Designing a minibinder against FliW

The target is the flagellar assembly factor FliW from Magnetococcus marinus.

Target sequence: MEIQGTRFGTLEFDEKEIIYLNEGLLGFPLSKQFLMFPYGEDSSFFWLQSVDEPEIAFIVINPFDFFSDLEFAVEDEDASSLVLARSEDVEIFTLVTIPEGRPEEMRTNLAGPVVVNVQNRLGKQILCKDYSPRQPLIPDSMRSQLKEQARSSKGGHVAGGR

Starting binder sequence: QSPDALLYVLPGDLHAFAKREPDGRTLRVFIWDRDDPENYIRLRIRAEDDGDEEEVAEERDRILNSFIRDLKASGGDVEEVLRRYPDVIERVQ

Modelled complex:
């Protein structure tokens, strides 16, 4: 199978690779079939590419790689709709927003995780109100350091100091 | 299209963040332990001063990819791997 007009050009894929989000993603209800593949070599990013809308793609991560105390409650209704039998059949991904020009301010939506059953490849974006929709991925010390360094590089006009 | 930065999970509970600088030839790289993020290592990757903008950017990214691969193969031994890149990767204060 293939799709054309993506940011990657023509993508060729096996039908077995499709992830089915029958309710789409928040703000994208028409995108119900997705491909997931690594972003570049060795990075923690994955592309979540819409099959239905080739111009639409998201960056996602596995949030458990970055946050140790996460517990996403999957309601019985959602578990039934995904045909979830065992907890080890679950993969969880969260969407990443990366501001242009300030990528150190990247954040992930822990309030709207995408839960996928890896056995049948059914998934759903659920609502977890106790988590932030804009959780920073880069620690504060590094974000602050990058911000201070940017000011120093541009602050050559200040007489007697910085 | 592509983000100006990359994020990595490395052996030894290490994370890395690589940011592309506007000059097209430099990356800033931060490496930290997940449990001790305030004690991070700052690195600078700089492509050599040969070629056009696209060639320089490709060299920059190839150096990053090679460095990350070596870090994964070494089990996260940053100091050992750094010694392999004396001309193109430097530690920053």
């Amino acid at each position: 199978m293939e799709i054309q007009g993506t940011r990657f050009g023509t993508l060729e894929f096996d039908e077995k690779e499709i992830i089915y989000l029958n309710e789409g993603l928040l703000g994208f209800p028409l995108s119900k079939q997705f491909l997931m593949f690594p972003y570049g070599e060795d990075s923690s990013f994955f592309w979540l590419q819409s099959v239905d809308e080739p111009e639409i793609a998201f960056i996602v991560i596995n949030p458990f790689d970055f946050f140790s105390d996460l517990e996403f409650a999957v309601e019985d209704e959602d578990a039934s709709s995904l045909v979830l039998a065992r907890s080890e059949d679950v993969e969880i991904f969260t969407l990443v927003t990366i501001p242009e020009g300030r990528p150190e301010e990247m954040r992930t939506n822990l309030a709207g995780p995408v839960v996928v059953n890896v056995q049948n490849r059914l998934g759903k974006q659920i609502l977890c109100k106790d988590y932030s929709p804009r959780q920073p991925l880069i620690p504060d010390s590094m974000r602050s350091q990058l911000k201070e360094q940017a000011r120093s590089s541009k602050g050559g006009h200040v007489a007697g100091g910085r | 299209q592509s983000p100006d930065a990359l994020l990595y999970v490395l052996p030894g509970d290490l994370h890395a963040f690589a940011k592309r600088e506007p000059d097209g030839r430099t990356l800033r790289v931060f490496i930290w332990d997940r449990d001790d993020p305030e004690n991070y290592i700052r690195l600078r990757i700089r492509a050599e001063d040969d070629g056009d903008e696209e060639e320089v950017a490709e060299e920059r990214d190839r150096i990053l990819n090679s460095f990350i691969r070596d870090l994964k193969a070494s089990g996260g031994d940053v100091e050992e791997v750094l010694r392999r890149y004396p001309d193109v990767i430097e530690r920053v204060q």

Every structure and every effect on binding described here is a computed prediction, not a measurement.

The first candidate applies p.Gly12Asn/p.Tyr40Phe/p.Lys72Arg to the starting binder and is predicted to hold the target more weakly. Binder loop position 12 makes no lasting contact either way, and Arg72, in the binder's helix, keeps lysine's salt bridge and hydrogen bond to target Asp42. At binder loop position 40, the ring stays against target Met142 but trades Ser141 for Gln145. No single mutation can be blamed, and the starting binder remains the working design.

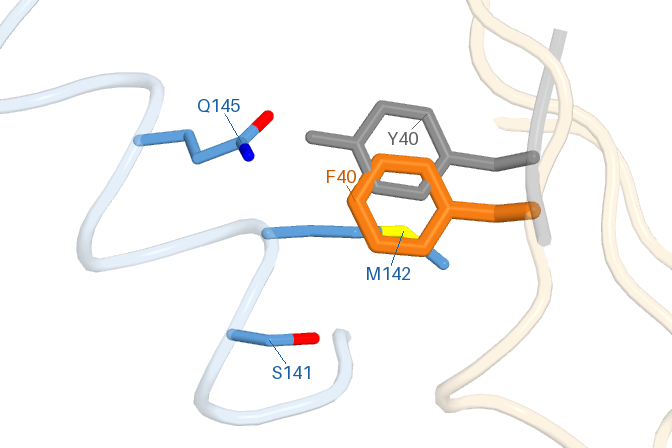
The p.Tyr40Phe site, with the old side chain in gray, the new one in orange, and target Ser141, Met142 and Gln145 in blue. The close-ups each come from a single predicted structure, whose polar contacts are dashed; the text follows the consensus of the predictions, so the two can differ.

The p.Lys19Met candidate performs better against the target than the working design in the prediction. On the binder's second strand, Lys19 rests against target Pro103 and forms a salt bridge with Glu104. Methionine gives up that bridge, keeps the proline contact and reaches target Leu146. A flexible nonpolar side chain plausibly suits these two hydrophobic neighbors better than a charged one. The mutation is carried forward.

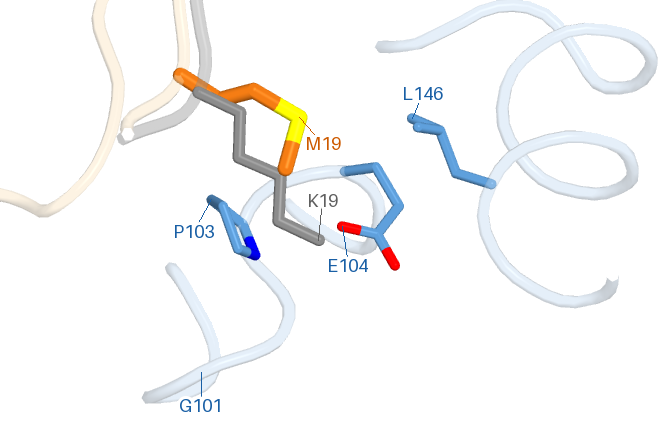
The p.Lys19Met site, with target Gly101, Pro103, Glu104 and Leu146.

Assuming the binder acquires p.Trp32Phe, the complex is expected to be less stable. Both rings, projecting from the third strand, lie against target Pro139 and Met142, so the partners alone do not explain the loss. The larger indole may cover this nonpolar patch more fully. Tryptophan stays.

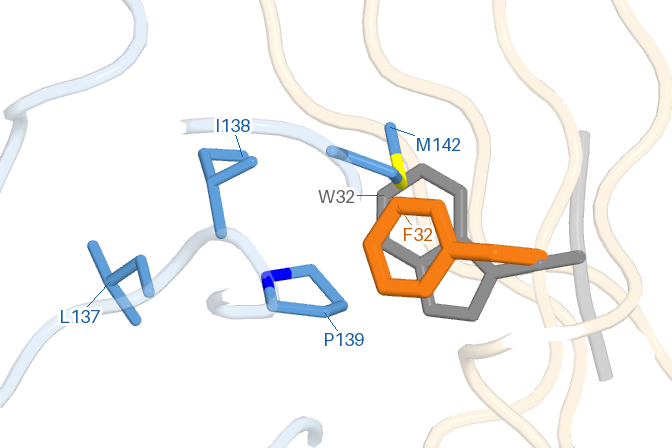
The p.Trp32Phe site, with target Leu137, Ile138, Pro139 and Met142.

Under p.Arg28Asn, the modelled interface becomes neither stronger nor weaker. Arg28, on the binder's third strand, donates a hydrogen bond to target Gln149, whereas the shorter asparagine finds no consistent partner. That bond appears dispensable, perhaps because water can satisfy the same groups. The working design is unchanged.

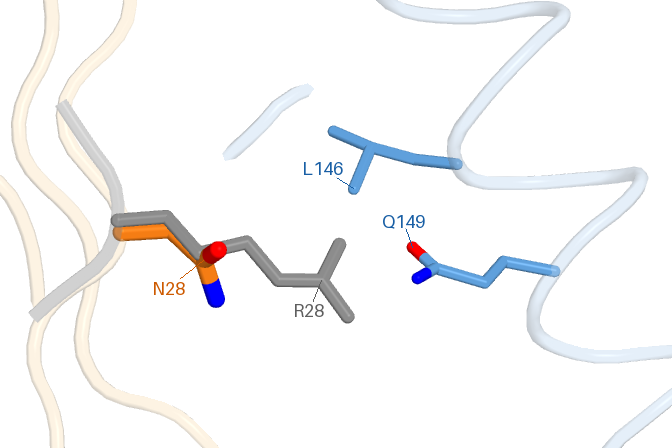
The p.Arg28Asn site, with target Leu146 and Gln149.

For p.Tyr8Leu, the predicted outcome is a loss of affinity. Leucine on the first strand still meets target Asp42 and Ser43, but nearby binder Leu6 loses contact with target Tyr39 and Phe45, and binder Pro3 with target Ile59. The flat tyrosine ring may help seat this whole stretch against the target loop, and it is retained.

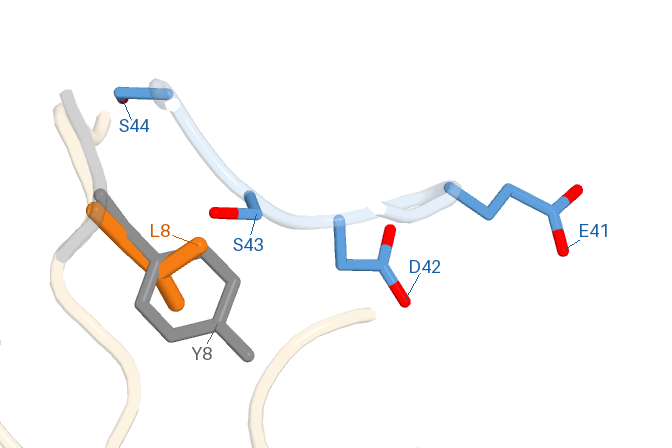
The p.Tyr8Leu site, with target Glu41, Asp42, Ser43 and Ser44.

Built from the working design, the p.Tyr40Arg candidate is computed to be the weaker binder. Arginine preserves tyrosine's contact with target Met142 and its hydrogen bond to Gln145, and adds a bond to Ser141. The extra polar contact seems not to make up for losing an aromatic face beside the methionine. The mutation is set aside.

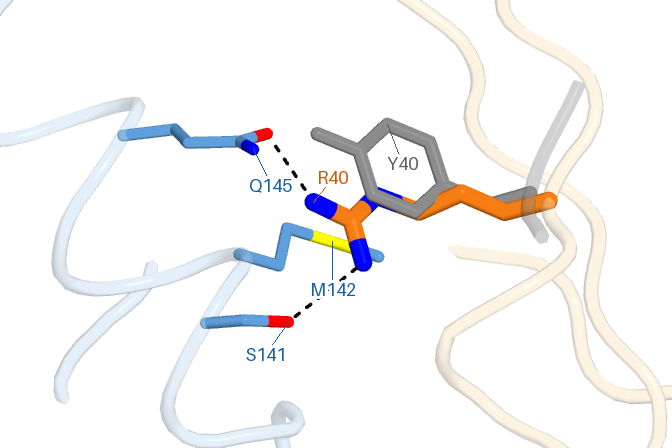
The p.Tyr40Arg site, with target Ser141, Met142 and Gln145.

Should p.Lys72Tyr be adopted, the target is predicted to be held more weakly. Binder Lys72 lies along target Asp42, pairing with its carboxylate and donating a hydrogen bond to its backbone. Tyrosine carries no charge and only grazes that residue. Losing the charge pair is a likely cause, and lysine is kept.

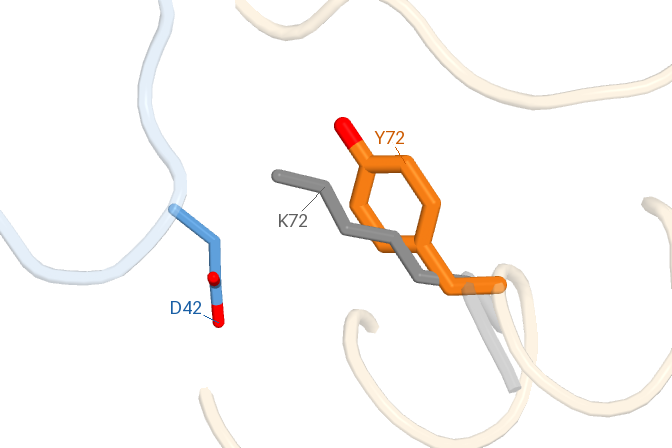
The p.Lys72Tyr site, with target Asp42.

Against the target, the p.Leu6Val candidate is expected to perform worse than the working design. Leu6, on the binder's first strand, touches the rings of target Tyr39 and Phae45, while valine meets Tyr39 and Ser43. The shorter side chain, branched close to the backbone, probably fits this aromatic surface less well. Leucine remains.

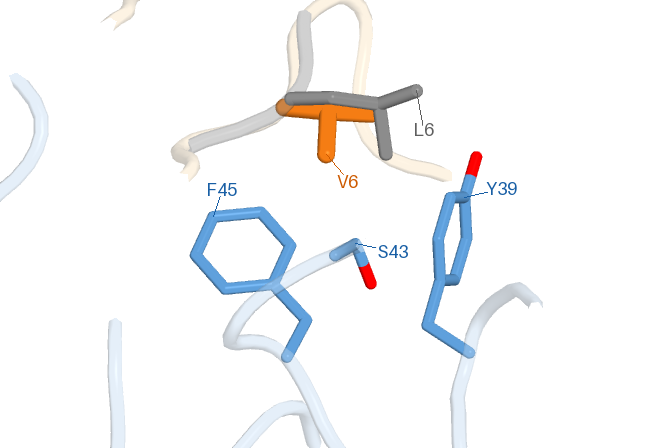
The p.Leu6Val site, with target Tyr39, Ser43 and Phae45.

If the binder acquires p.Met19Arg, the modelled complex is less stable. Arginine keeps the contacts with target Pro103 and Leu146 and restores the salt bridge to Glu104, although binder Arg69 loses its own bridge to target Glu41. Both lysine and arginine thus fare worse than methionine, suggesting that nonpolar character matters more here than charge pairing. Methionine stays.

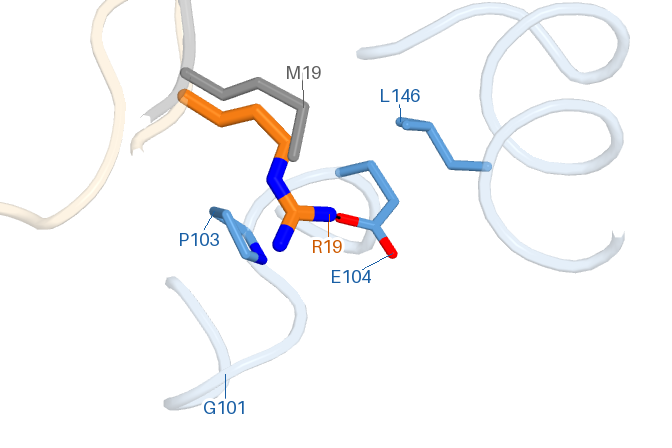
The p.Met19Arg site, with target Gly101, Pro103, Glu104 and Leu146.

Under p.Val9Ala, the interface is predicted to become stronger. Like valine, alanine at this first-strand position touches target Asp65 and Phe66 and bonds through its backbone to Ser44. Nearby, binder Leu7 gains contact with target Met106 and loses a hydrogen bond to Ser44, though their backbone pairing persists. The contacts give no clear explanation, but a smaller side chain may let the strand settle more comfortably. The mutation joins p.Lys19Met in the working design.

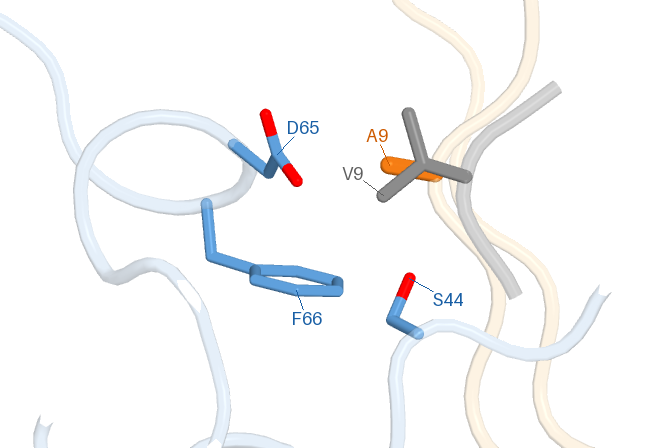
The p.Val9Ala site, with target Ser44, Asp65 and Phe66.

For p.Tyr40Phe/p.Asp49Gly/p.Asp50Glu, the prediction is essentially no change in affinity. Without the hydroxyl, binder residue 40 loses its hydrogen bond to target Gln145 but still rests on Met142. Binder Arg42 now bonds to that glutamine, possibly compensating. Binder loop positions 49 and 50 have no regular target partner before or after. None of these mutations is taken up.

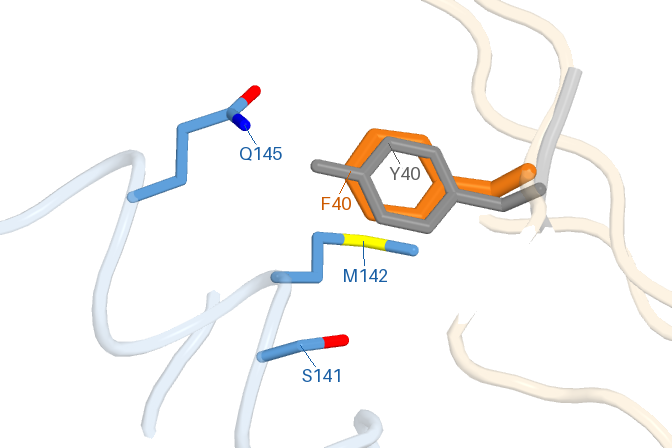
The p.Tyr40Phe site, with target Ser141, Met142 and Gln145.

Derived from the working design, the p.Gln1Ser/p.Ser2Pro/p.Tyr40Phe candidate is computed to bind about equally well. The binder's first residue still forms a hydrogen bond with target Arg7, now through its own backbone, while proline at position 2 only brushes target Tyr39, where serine sat closely. Target Gln145 again exchanges the binder's tyrosine hydroxyl for its Arg42. The working design stands.

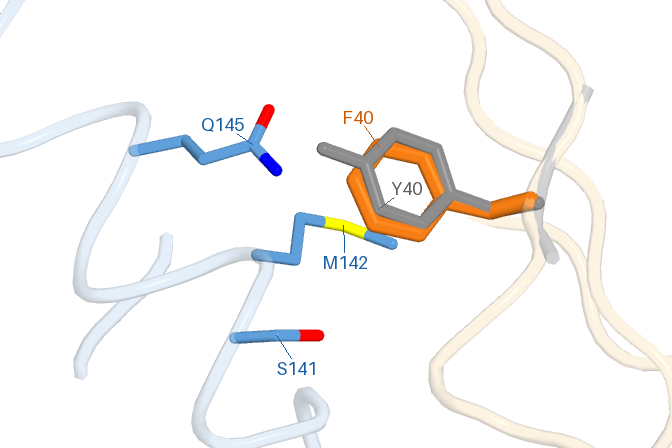
The p.Tyr40Phe site, with target Ser141, Met142 and Gln145.

Should p.Gln1Ser/p.Arg28Ser/p.Tyr40Phe be adopted, the target is expected to be held slightly more tightly. Binder Ser1 bonds through its backbone to target Arg7, and binder Phe40 lies against target Ser141, Met142 and Gln145. Binder Ser28 gives up arginine's bond to target Gln149, but Arg42, on the binder's fourth strand, now bonds to both glutamines. This rearrangement may underlie the small gain, which cannot be assigned to any one mutation. All three are carried forward.

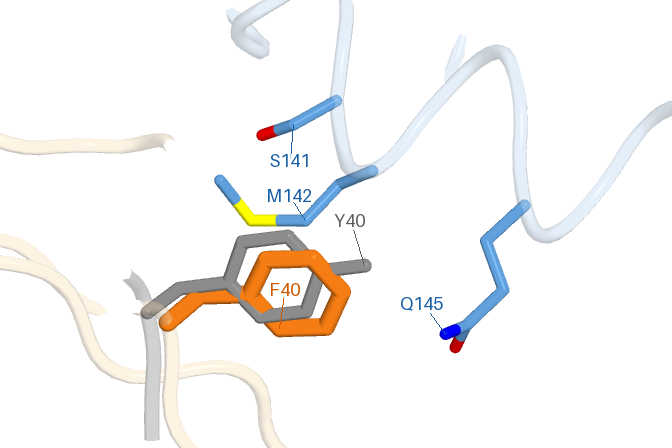
The p.Tyr40Phe site, with target Ser141, Met142 and Gln145.

The p.His15Val/p.Phe40Tyr/p.Arg44Ile candidate is predicted to perform on par with the working design. On the binder's second strand, Val15 keeps contact with target Phe66 but cannot make histidine's hydrogen bond to the Asp65 backbone. Binder Tyr40 regains its bond to target Gln145, and Ile44, on the binder's fourth strand, loses a marginal contact with target Gln149. These effects may be small or may cancel, and the set is not adopted.

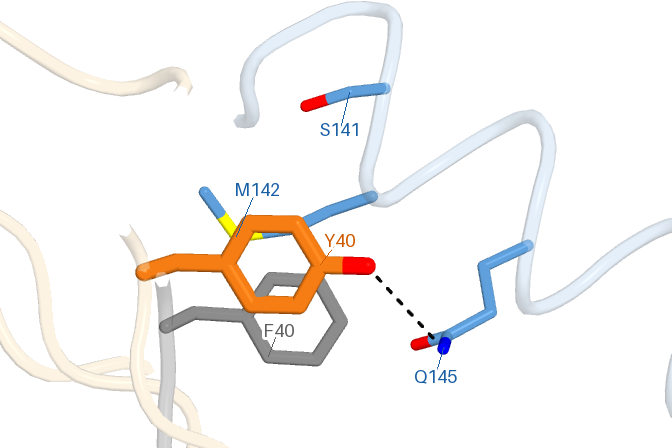
The p.Phe40Tyr site, with target Ser141, Met142 and Gln145.

Assuming the binder acquires p.His15Asn/p.Arg44Ile/p.Glu54Asp, the computed complex is about as stable as before. Asparagine's amide can stand in for histidine as a donor, and binder Asn15 keeps both the bond to the target Asp65 backbone and the contact with Phe66. Binder Ile44 again forfeits only a glancing contact, and helix position 54 does not engage the target in either form. The working design is retained.

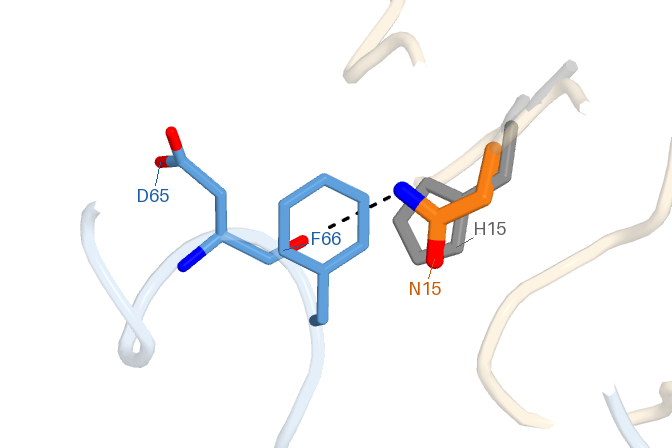
The p.His15Asn site, with target Asp65 and Phe66.

Under p.Arg44Ile/p.Val56Asp/p.Asn65Ser, the predicted interface is neither stronger nor weaker. Binder Ile44 and Asp56 have no persistent target partners. In the binder's helix, shortening Asn65 to serine leaves little contact with target Glu41, and binder Arg69 loses its salt bridge to the same residue. This suggests that holding that glutamate contributes little, although the other mutations could mask a cost. The set is left out.

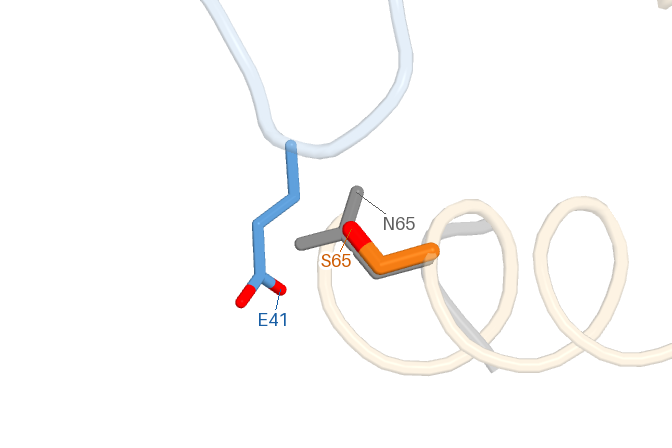
The p.Asn65Ser site, with target Glu41.

The best design overall carries p.Gln1Ser/p.Val9Ala/p.Lys19Met/p.Arg28Ser/p.Tyr40Phe. It is predicted to bind far better than the starting binder, and its interface is modelled with confidence.

Final binder sequence: SSPDALLYALPGDLHAFAMREPDGRTLSVFIWDRDDPENFIRLRIRAEDDGDEEEVAEERDRILNSFIRDLKASGGDVEEVLRRYPDVIERVQ

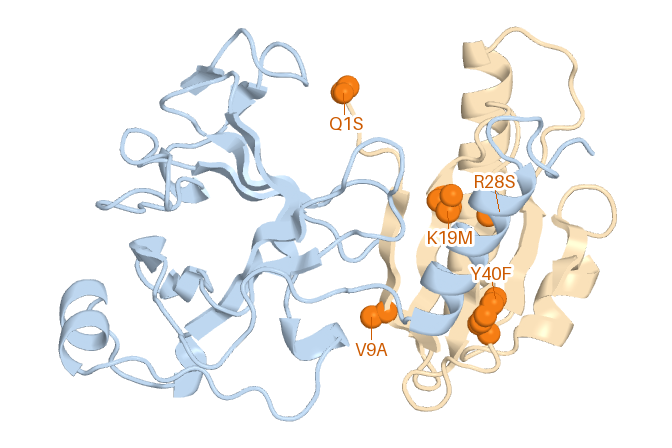
The whole final complex, with the target in pale blue, the binder in pale orange, and side chains that differ from the start as orange spheres.

The predictions favor a binder whose first strand pairs with the backbone of target Ser44 through binder Leu7, which also lies against target Phe45, Phe66 and Leu137. Along that strand they prefer leucine to valine at position 6, tyrosine to leucine at 8, and the smaller alanine to valine at 9. On the neighboring strands, binder Phe17, Met19, Phe30 and Trp32 cover a largely nonpolar target surface that includes Pro103, Met106, Pro139, Met142 and Leu146, although the two phenylalanines are untested. Binder position 40 is best served by an aromatic ring beside target Met142, with or without a hydroxyl, and position 72 by a positive side chain, lysine in the best design, facing target Asp42.

Binder position 28 can give up its hydrogen bond, and positions 15, 44 and 65 appear tolerant, though they are varied only in combination. The changes to avoid are shrinking the side chains at binder positions 6, 8 and 32, replacing the charge at 72 with a neutral ring, and placing a positive charge at 19 or 40, even when it offers an extra salt bridge or hydrogen bond.